Interviewer: The target is a carrier domain-containing protein from Cyanophyceae: MDNFTIKEIESWLVSQLAEYLKVNSGEIEVSEPFARYIMDSSVAVSLTEKLGKWLGVELEPTLFWEYPTIAQVAQYLESFDCNLEDFAF

The starting nanobody is: QVQLVESGGGLVQAGGSLRLSCAVSGRSLRLIAMGWFRQAPGKEREFVAGIRLSGDTTYVADSAKGRFTISRDNAKNSVYLQMDSLKPEDTALYYCAATSRISKDINTGPSYYSYWGQGTQVTVSS

Structure prediction before any mutation:
Amino acid sequence: MDNFTIKEIESWLVSQLAEYLKVNSGEIEVSEPFARYIMDSSVAVSLTEKLGKWLGVELEPTLFWEYPTIAQVAQYLESFDCNLEDFAF
Amino acid sequence: QVQLVESGGGLVQAGGSLRLSCAVSGRSLRLIAMGWFRQAPGKEREFVAGIRLSGDTTYVADSAKGRFTISRDNAKNSVYLQMDSLKPEDTALYYCAATSRISKDINTGPSYYSYWGQGTQVTVSS
């Protein structure tokens, strides 16, 4: 598994949010607060769980409250990106 | 899944040095951080040192500051605890631990860590 970049995390989140909202990905802005797109906290928690599974990590359910834009979440998570080549089999 | 095997413990005189090794194998999740804990008889397991695997940020408990250093060698899938200026009160069973949990703060509590080795004994004689 390769390291994830900020752009890859942002693109993944844009795709998931666009699918949930039933809009084109181009309508999702990475700098906009999630509050403009997500009205239900249970959706935010579910998205957090999907994101954790995709990245292979455990995420706190408060993630989108502490980092309220796609860009902020991607930047935060990229800072924890381990070099998986060093521990991968 | 993730397996941690400690080595390098033993008997050493006060003032001496030891290097503990923790070999990492078998995984299905990313490891975010690793650490060393120790437990003396009749006492709680306590944090000694930790390392965030992205960027190699390290943390050392106050009782070990200036004496112990945590590091890693990615080519050998290993994390090390270099223990210098050892004291009799450092005598304990030393555990390697690891976690896949993302947190903005490094957590020194055992509950932050999901994977544990079986421990290696360090005994420091006067």

Where do they meet?

Designer: Every structure and binding effect here is a computer prediction, with nothing measured. Numbering runs sequentially along each chain. CDR1 and CDR3 lie along the target's Gly56–Leu59 loop, and all three CDRs reach its helical Phe80. CDR1, CDR2 and the framework also meet its tail around Phe87.

Interviewer: Binder Arg30 salt-bridges target Asp81 and hydrogen-bonds to the target backbone, while binder Arg101 rests against target Glu58. Should R30W/R101H go into affinity maturation?

Designer: No, it is predicted to undermine binding badly. No reliable pose emerges. Losing arginine's polar contacts may be responsible, but the two mutations aren't separated.

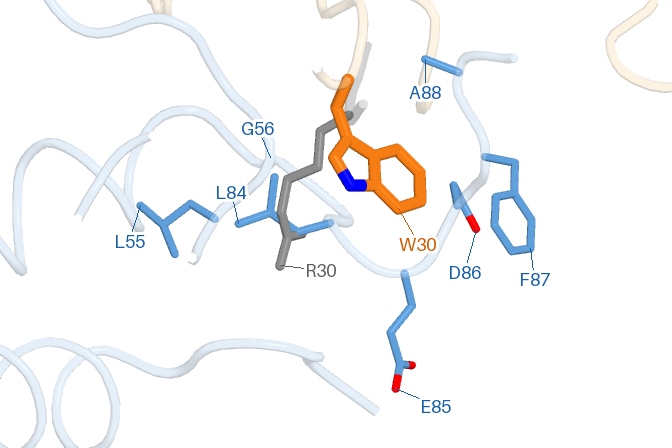
R30W, with the old side chain gray, the new orange, and target residues including Leu55, Gly56 and Leu84 blue. Each close-up shows one of several predicted models, with close polar atoms joined by dashes; the text counts only contacts that most of the models share.

Interviewer: Binder Ile32 touches target Val57 and Phe80. True or false: I32W binds less tightly than the running best.

Designer: True, far less tightly in the prediction, with no dependable pose. Tryptophan is probably too bulky for that hydrophobic space.

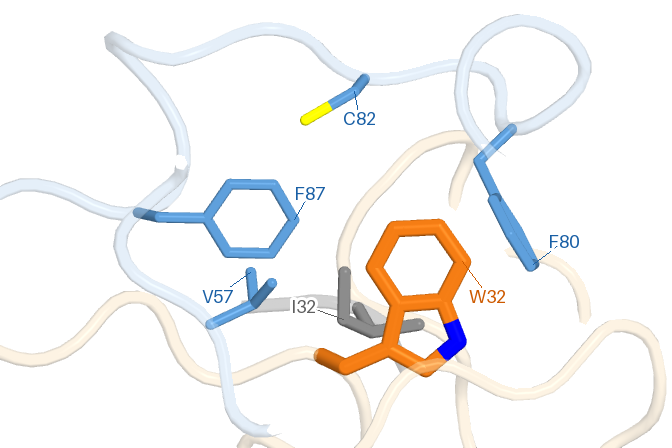
I32W beside target Val57, Phe80, Cys82 and Phe87.

Interviewer: Binder Gly26 grazes target Phe89, and binder Ser100 pairs backbones with target Glu58. Is G26W/S100N harmful or helpful?

Designer: Helpful, by prediction, so it becomes the running best. Trp26 meets target Leu84. Asn100 keeps the pairing, touches target Val57 and hydrogen-bonds to the backbone of target Gly56. Either mutation could supply the gain.

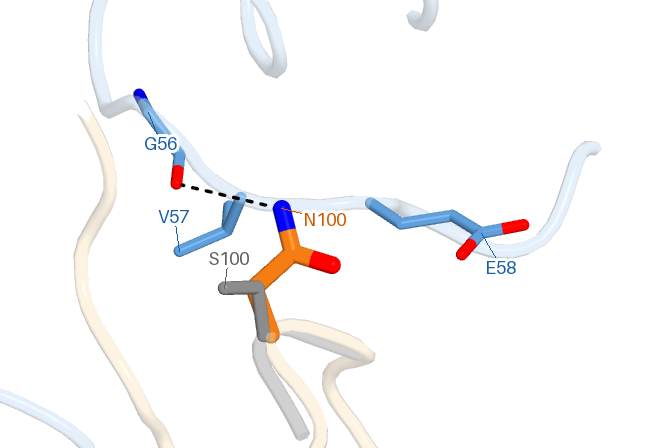
S100N beside target Gly56, Val57 and Glu58.

Interviewer: Binder Arg30 and Lys104 form salt bridges with target Asp81 and Glu66, respectively. Is R30W/K104P tolerated without loss of affinity?

Designer: No, predicted affinity falls sharply, and the pose is uncertain. Both positive charges go, and proline may also distort CDR3.

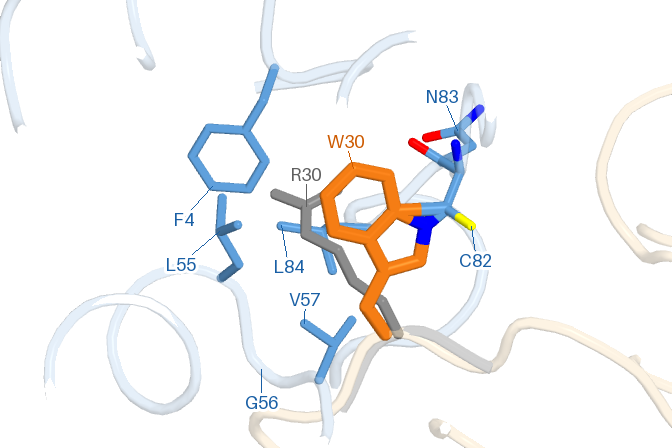
R30W near target Phe4, Leu55, Gly56 and Val57.

Interviewer: Binder Leu29 lies against target Gly56. Should L29S go forward?

Designer: No, it is expected to weaken binding. Serine only skims target Met1 and Gly56, and binder Asn100 loses its Gly56 bond and Val57 contact. Leucine may help seat the neighbouring loop here.

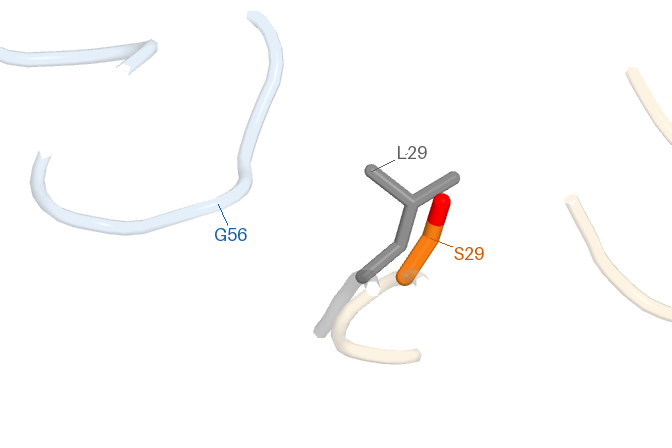
L29S beside target Gly56.

Interviewer: Binder Ala33 and Asn107 make no lasting target contact. True or false: A33D/N107D binds less tightly than the running best.

Designer: False, it is predicted to bind more tightly, and both mutations carry forward. Neither aspartate steadily touches the target, and binder Lys104 loses its salt bridge, so the contacts don't explain the gain.

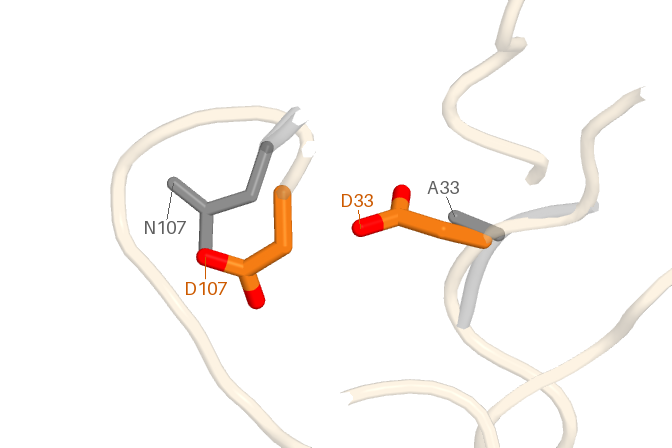
A33D/N107D, with no target residue close enough to draw.

Interviewer: Binder Arg30 still pairs with target Asp81, and binder Leu53 touches target Leu84. Does R30I/L53E hurt or help?

Designer: It hurts modelled binding severely, leaving no trustworthy pose. Isoleucine cannot form the salt bridge, and glutamate probably suits the hydrophobic patch poorly.

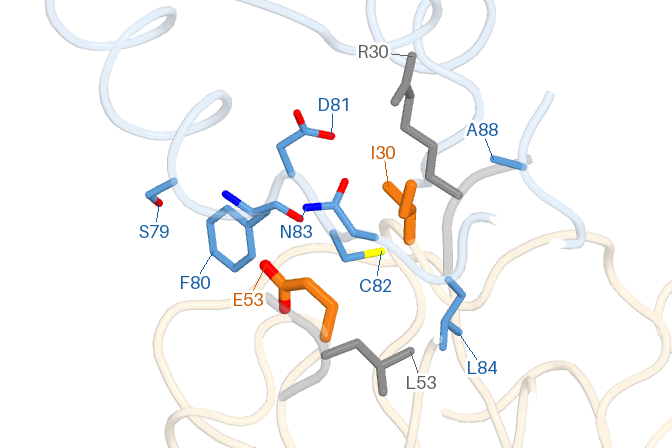
R30I/L53E laid onto the earlier pose, near target Phe80, Asp81, Cys82 and Leu84.

Interviewer: Binder Leu29 now only brushes target Gly56, while binder Arg52 leans on target Phe80. Is L29Y/R52M tolerated?

Designer: No, much of the computed affinity is lost. Tyr29 still brushes Gly56, but Met52 has no stable contact, and binder Asn100 loses its Gly56 bond. Arginine's flat, charged end may suit the aromatic ring better than methionine does.

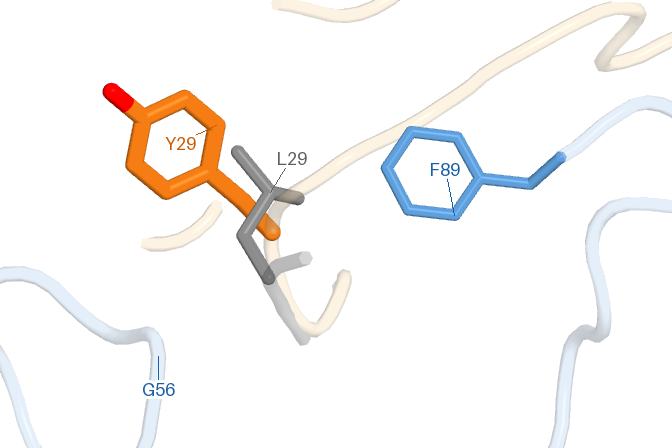
L29Y beside target Gly56 and Phe89.

Interviewer: With binder Leu29 just grazing target Gly56, should L29S enter maturation on this background?

Designer: It's optional, since predicted binding hardly changes, and leucine stays. Serine skims target Met1, and two neighbouring contacts lapse. Perhaps leucine now has less contact to lose.

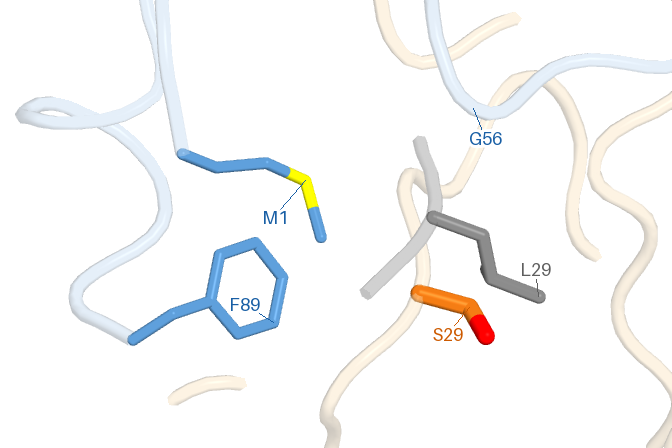
L29S near target Met1, Gly56 and Phe89.

Interviewer: Binder Ser28 also grazes target Gly56. True or false: S28A weakens binding.

Designer: False, computed binding is roughly equal, and serine stays. Alanine scarcely reaches target Met1 and Phe89, suggesting a peripheral position.

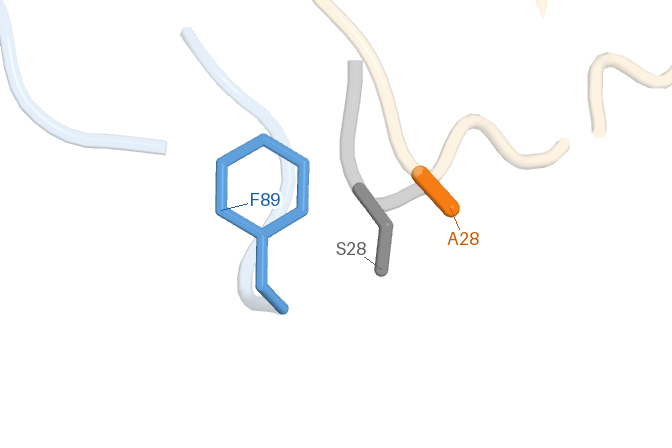
S28A beside target Phe89.

Interviewer: Binder Trp26 now rests on target Phe87 and Ala88, hydrogen-bonding to the Phe87 backbone. Is W26F harmful or helpful?

Designer: Neither, the prediction suggests, so tryptophan stays. Phenylalanine contacts target Leu84, Phe87 and Ala88 without that hydrogen bond, which therefore seems dispensable.

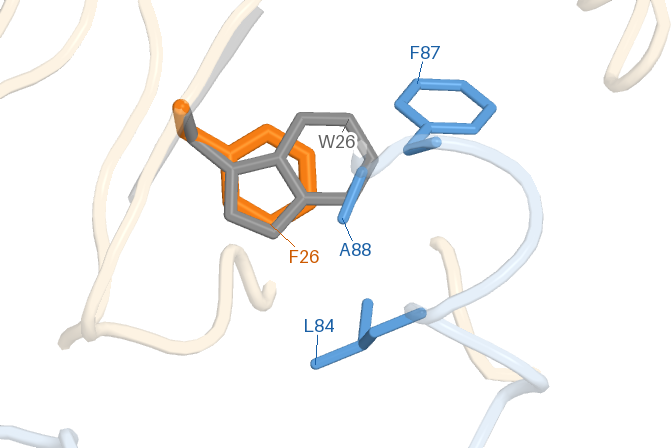
W26F beside target Leu84, Phe87 and Ala88.

Interviewer: Besides bridging to Asp81, binder Arg30 bonds to the target's Asp2 and Leu55 backbones and touches its Phe4 and Val57. Is R30W alone tolerated?

Designer: No, predicted affinity drops steeply, with no credible pose. This isolates position 30: an aromatic ring apparently cannot replace arginine's charge and multiple hydrogen-bond donors.

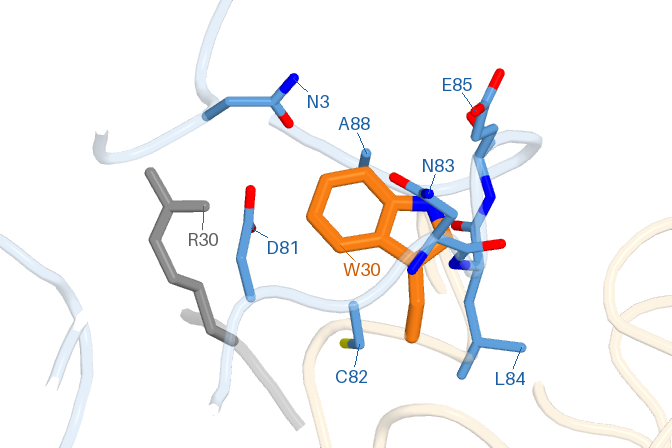
R30W laid onto the earlier pose, near target Asn3, Asp81 and Leu84.

Interviewer: Binder Trp26 touches the target's tail, and binder Leu29 skims target Gly56. Should W26R/L29Y go forward?

Designer: It's optional; modelled binding seems unaffected, and the running best stands. Neither new residue holds a contact, so both positions look permissive here. That points to R52M as the likelier cause of the L29Y/R52M loss.

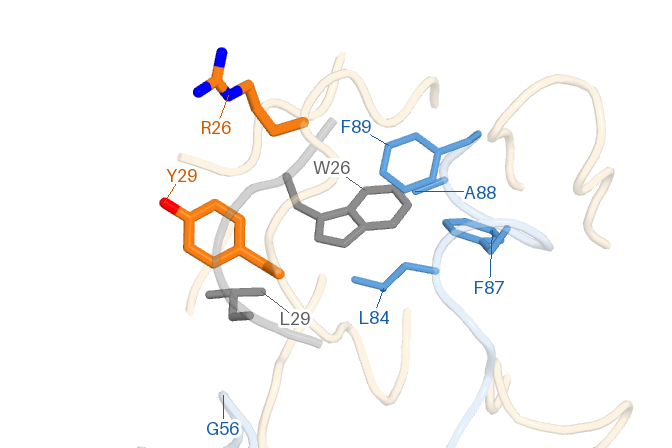
W26R/L29Y near target Gly56, Leu84, Phe87 and Phe89.

Interviewer: Binder Ser28 brushes target Gly56, while the binder's own Asp56 has no steady target partner. True or false: S28T/D56G binds less tightly.

Designer: False, predicted binding is about level, and neither mutation is kept. Thr28 grazes target Met1 and the new glycine makes no lasting contact, so both probably contribute little.

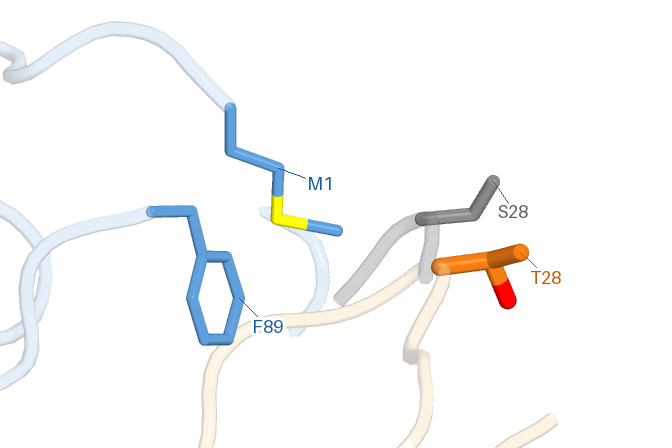
S28T beside target Met1 and Phe89.

Interviewer: Binder Asn100 bonds to the backbone of target Gly56, and binder Arg101 salt-bridges target Glu60. Is N100I/R101G harmful or helpful?

Designer: Very harmful, by prediction, with no reliable pose. Both polar side chains go, and glycine may loosen CDR3, but neither mutation can be blamed alone.

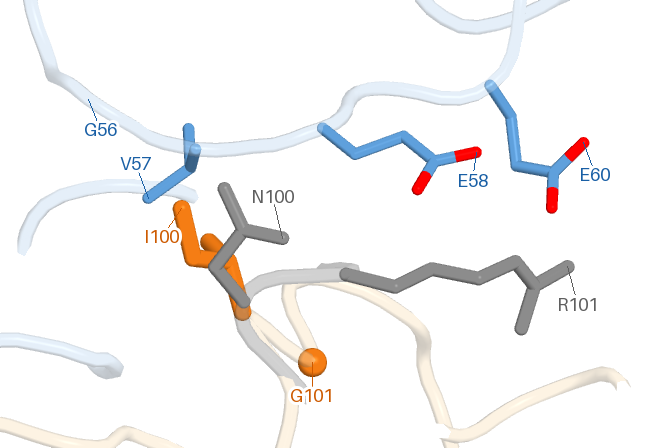
N100I/R101G laid onto the earlier pose, beside target Gly56, Val57, Glu58 and Glu60.

Interviewer: Binder Gly55 has no consistent target contact. Is G55S tolerated without loss of affinity?

Designer: Yes, and predicted affinity even improves, making this the running best. Serine has no steady contact either, although binder Trp26 now meets target Phe89. Serine might stiffen CDR2, but the contacts leave the cause open.

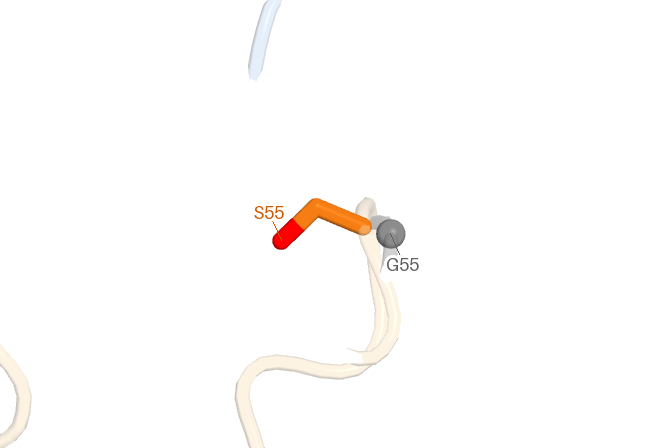
G55S, with no target residue close enough to draw.

Interviewer: Which design is best overall?

Designer: G26W/A33D/G55S/S100N/N107D, which has a confidently modelled interface and is predicted to bind far better than the start: QVQLVESGGGLVQAGGSLRLSCAVSWRSLRLIDMGWFRQAPGKEREFVAGIRLSSDTTYVADSAKGRFTISRDNAKNSVYLQMDSLKPEDTALYYCAATNRISKDIDTGPSYYSYWGQGTQVTVSS

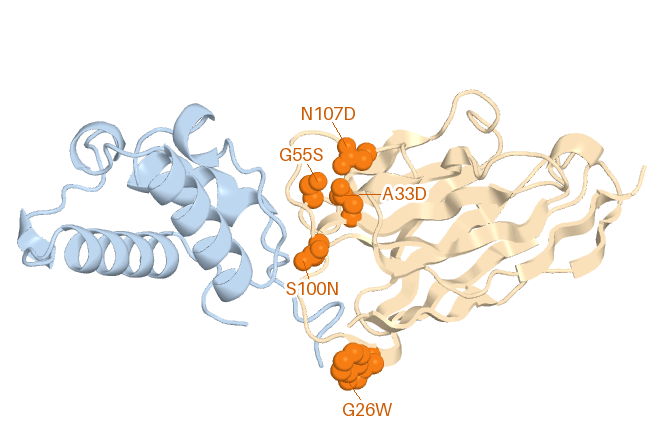
The final complex, with the target pale blue, the binder pale orange and the mutated side chains as orange spheres.

Interviewer: What does this target want from a binder?

Designer: Most clearly, the predictions favor arginine at binder position 30, pairing with target Asp81, and a modest hydrophobic side chain at 32, against target Val57 and Phe80. Binder Arg52 and Ile102 also surround Phe80, while binder Leu53 covers target Cys82 and Phe87.

In CDR3, the favored design sets Asn100 against the target backbone, with Arg101 and Lys104 facing target Glu60 and Glu66, though that evidence comes from paired mutations. The predictions also favor binder Ser55 and the Asp33/Asp107 pair, despite their lack of steady contact.

Binder positions 26 and 28 look adaptable, and 29 depends on the background. Avoid tryptophan at 30 or 32, and be wary of stripping the polar side chains from 52, 100 and 101.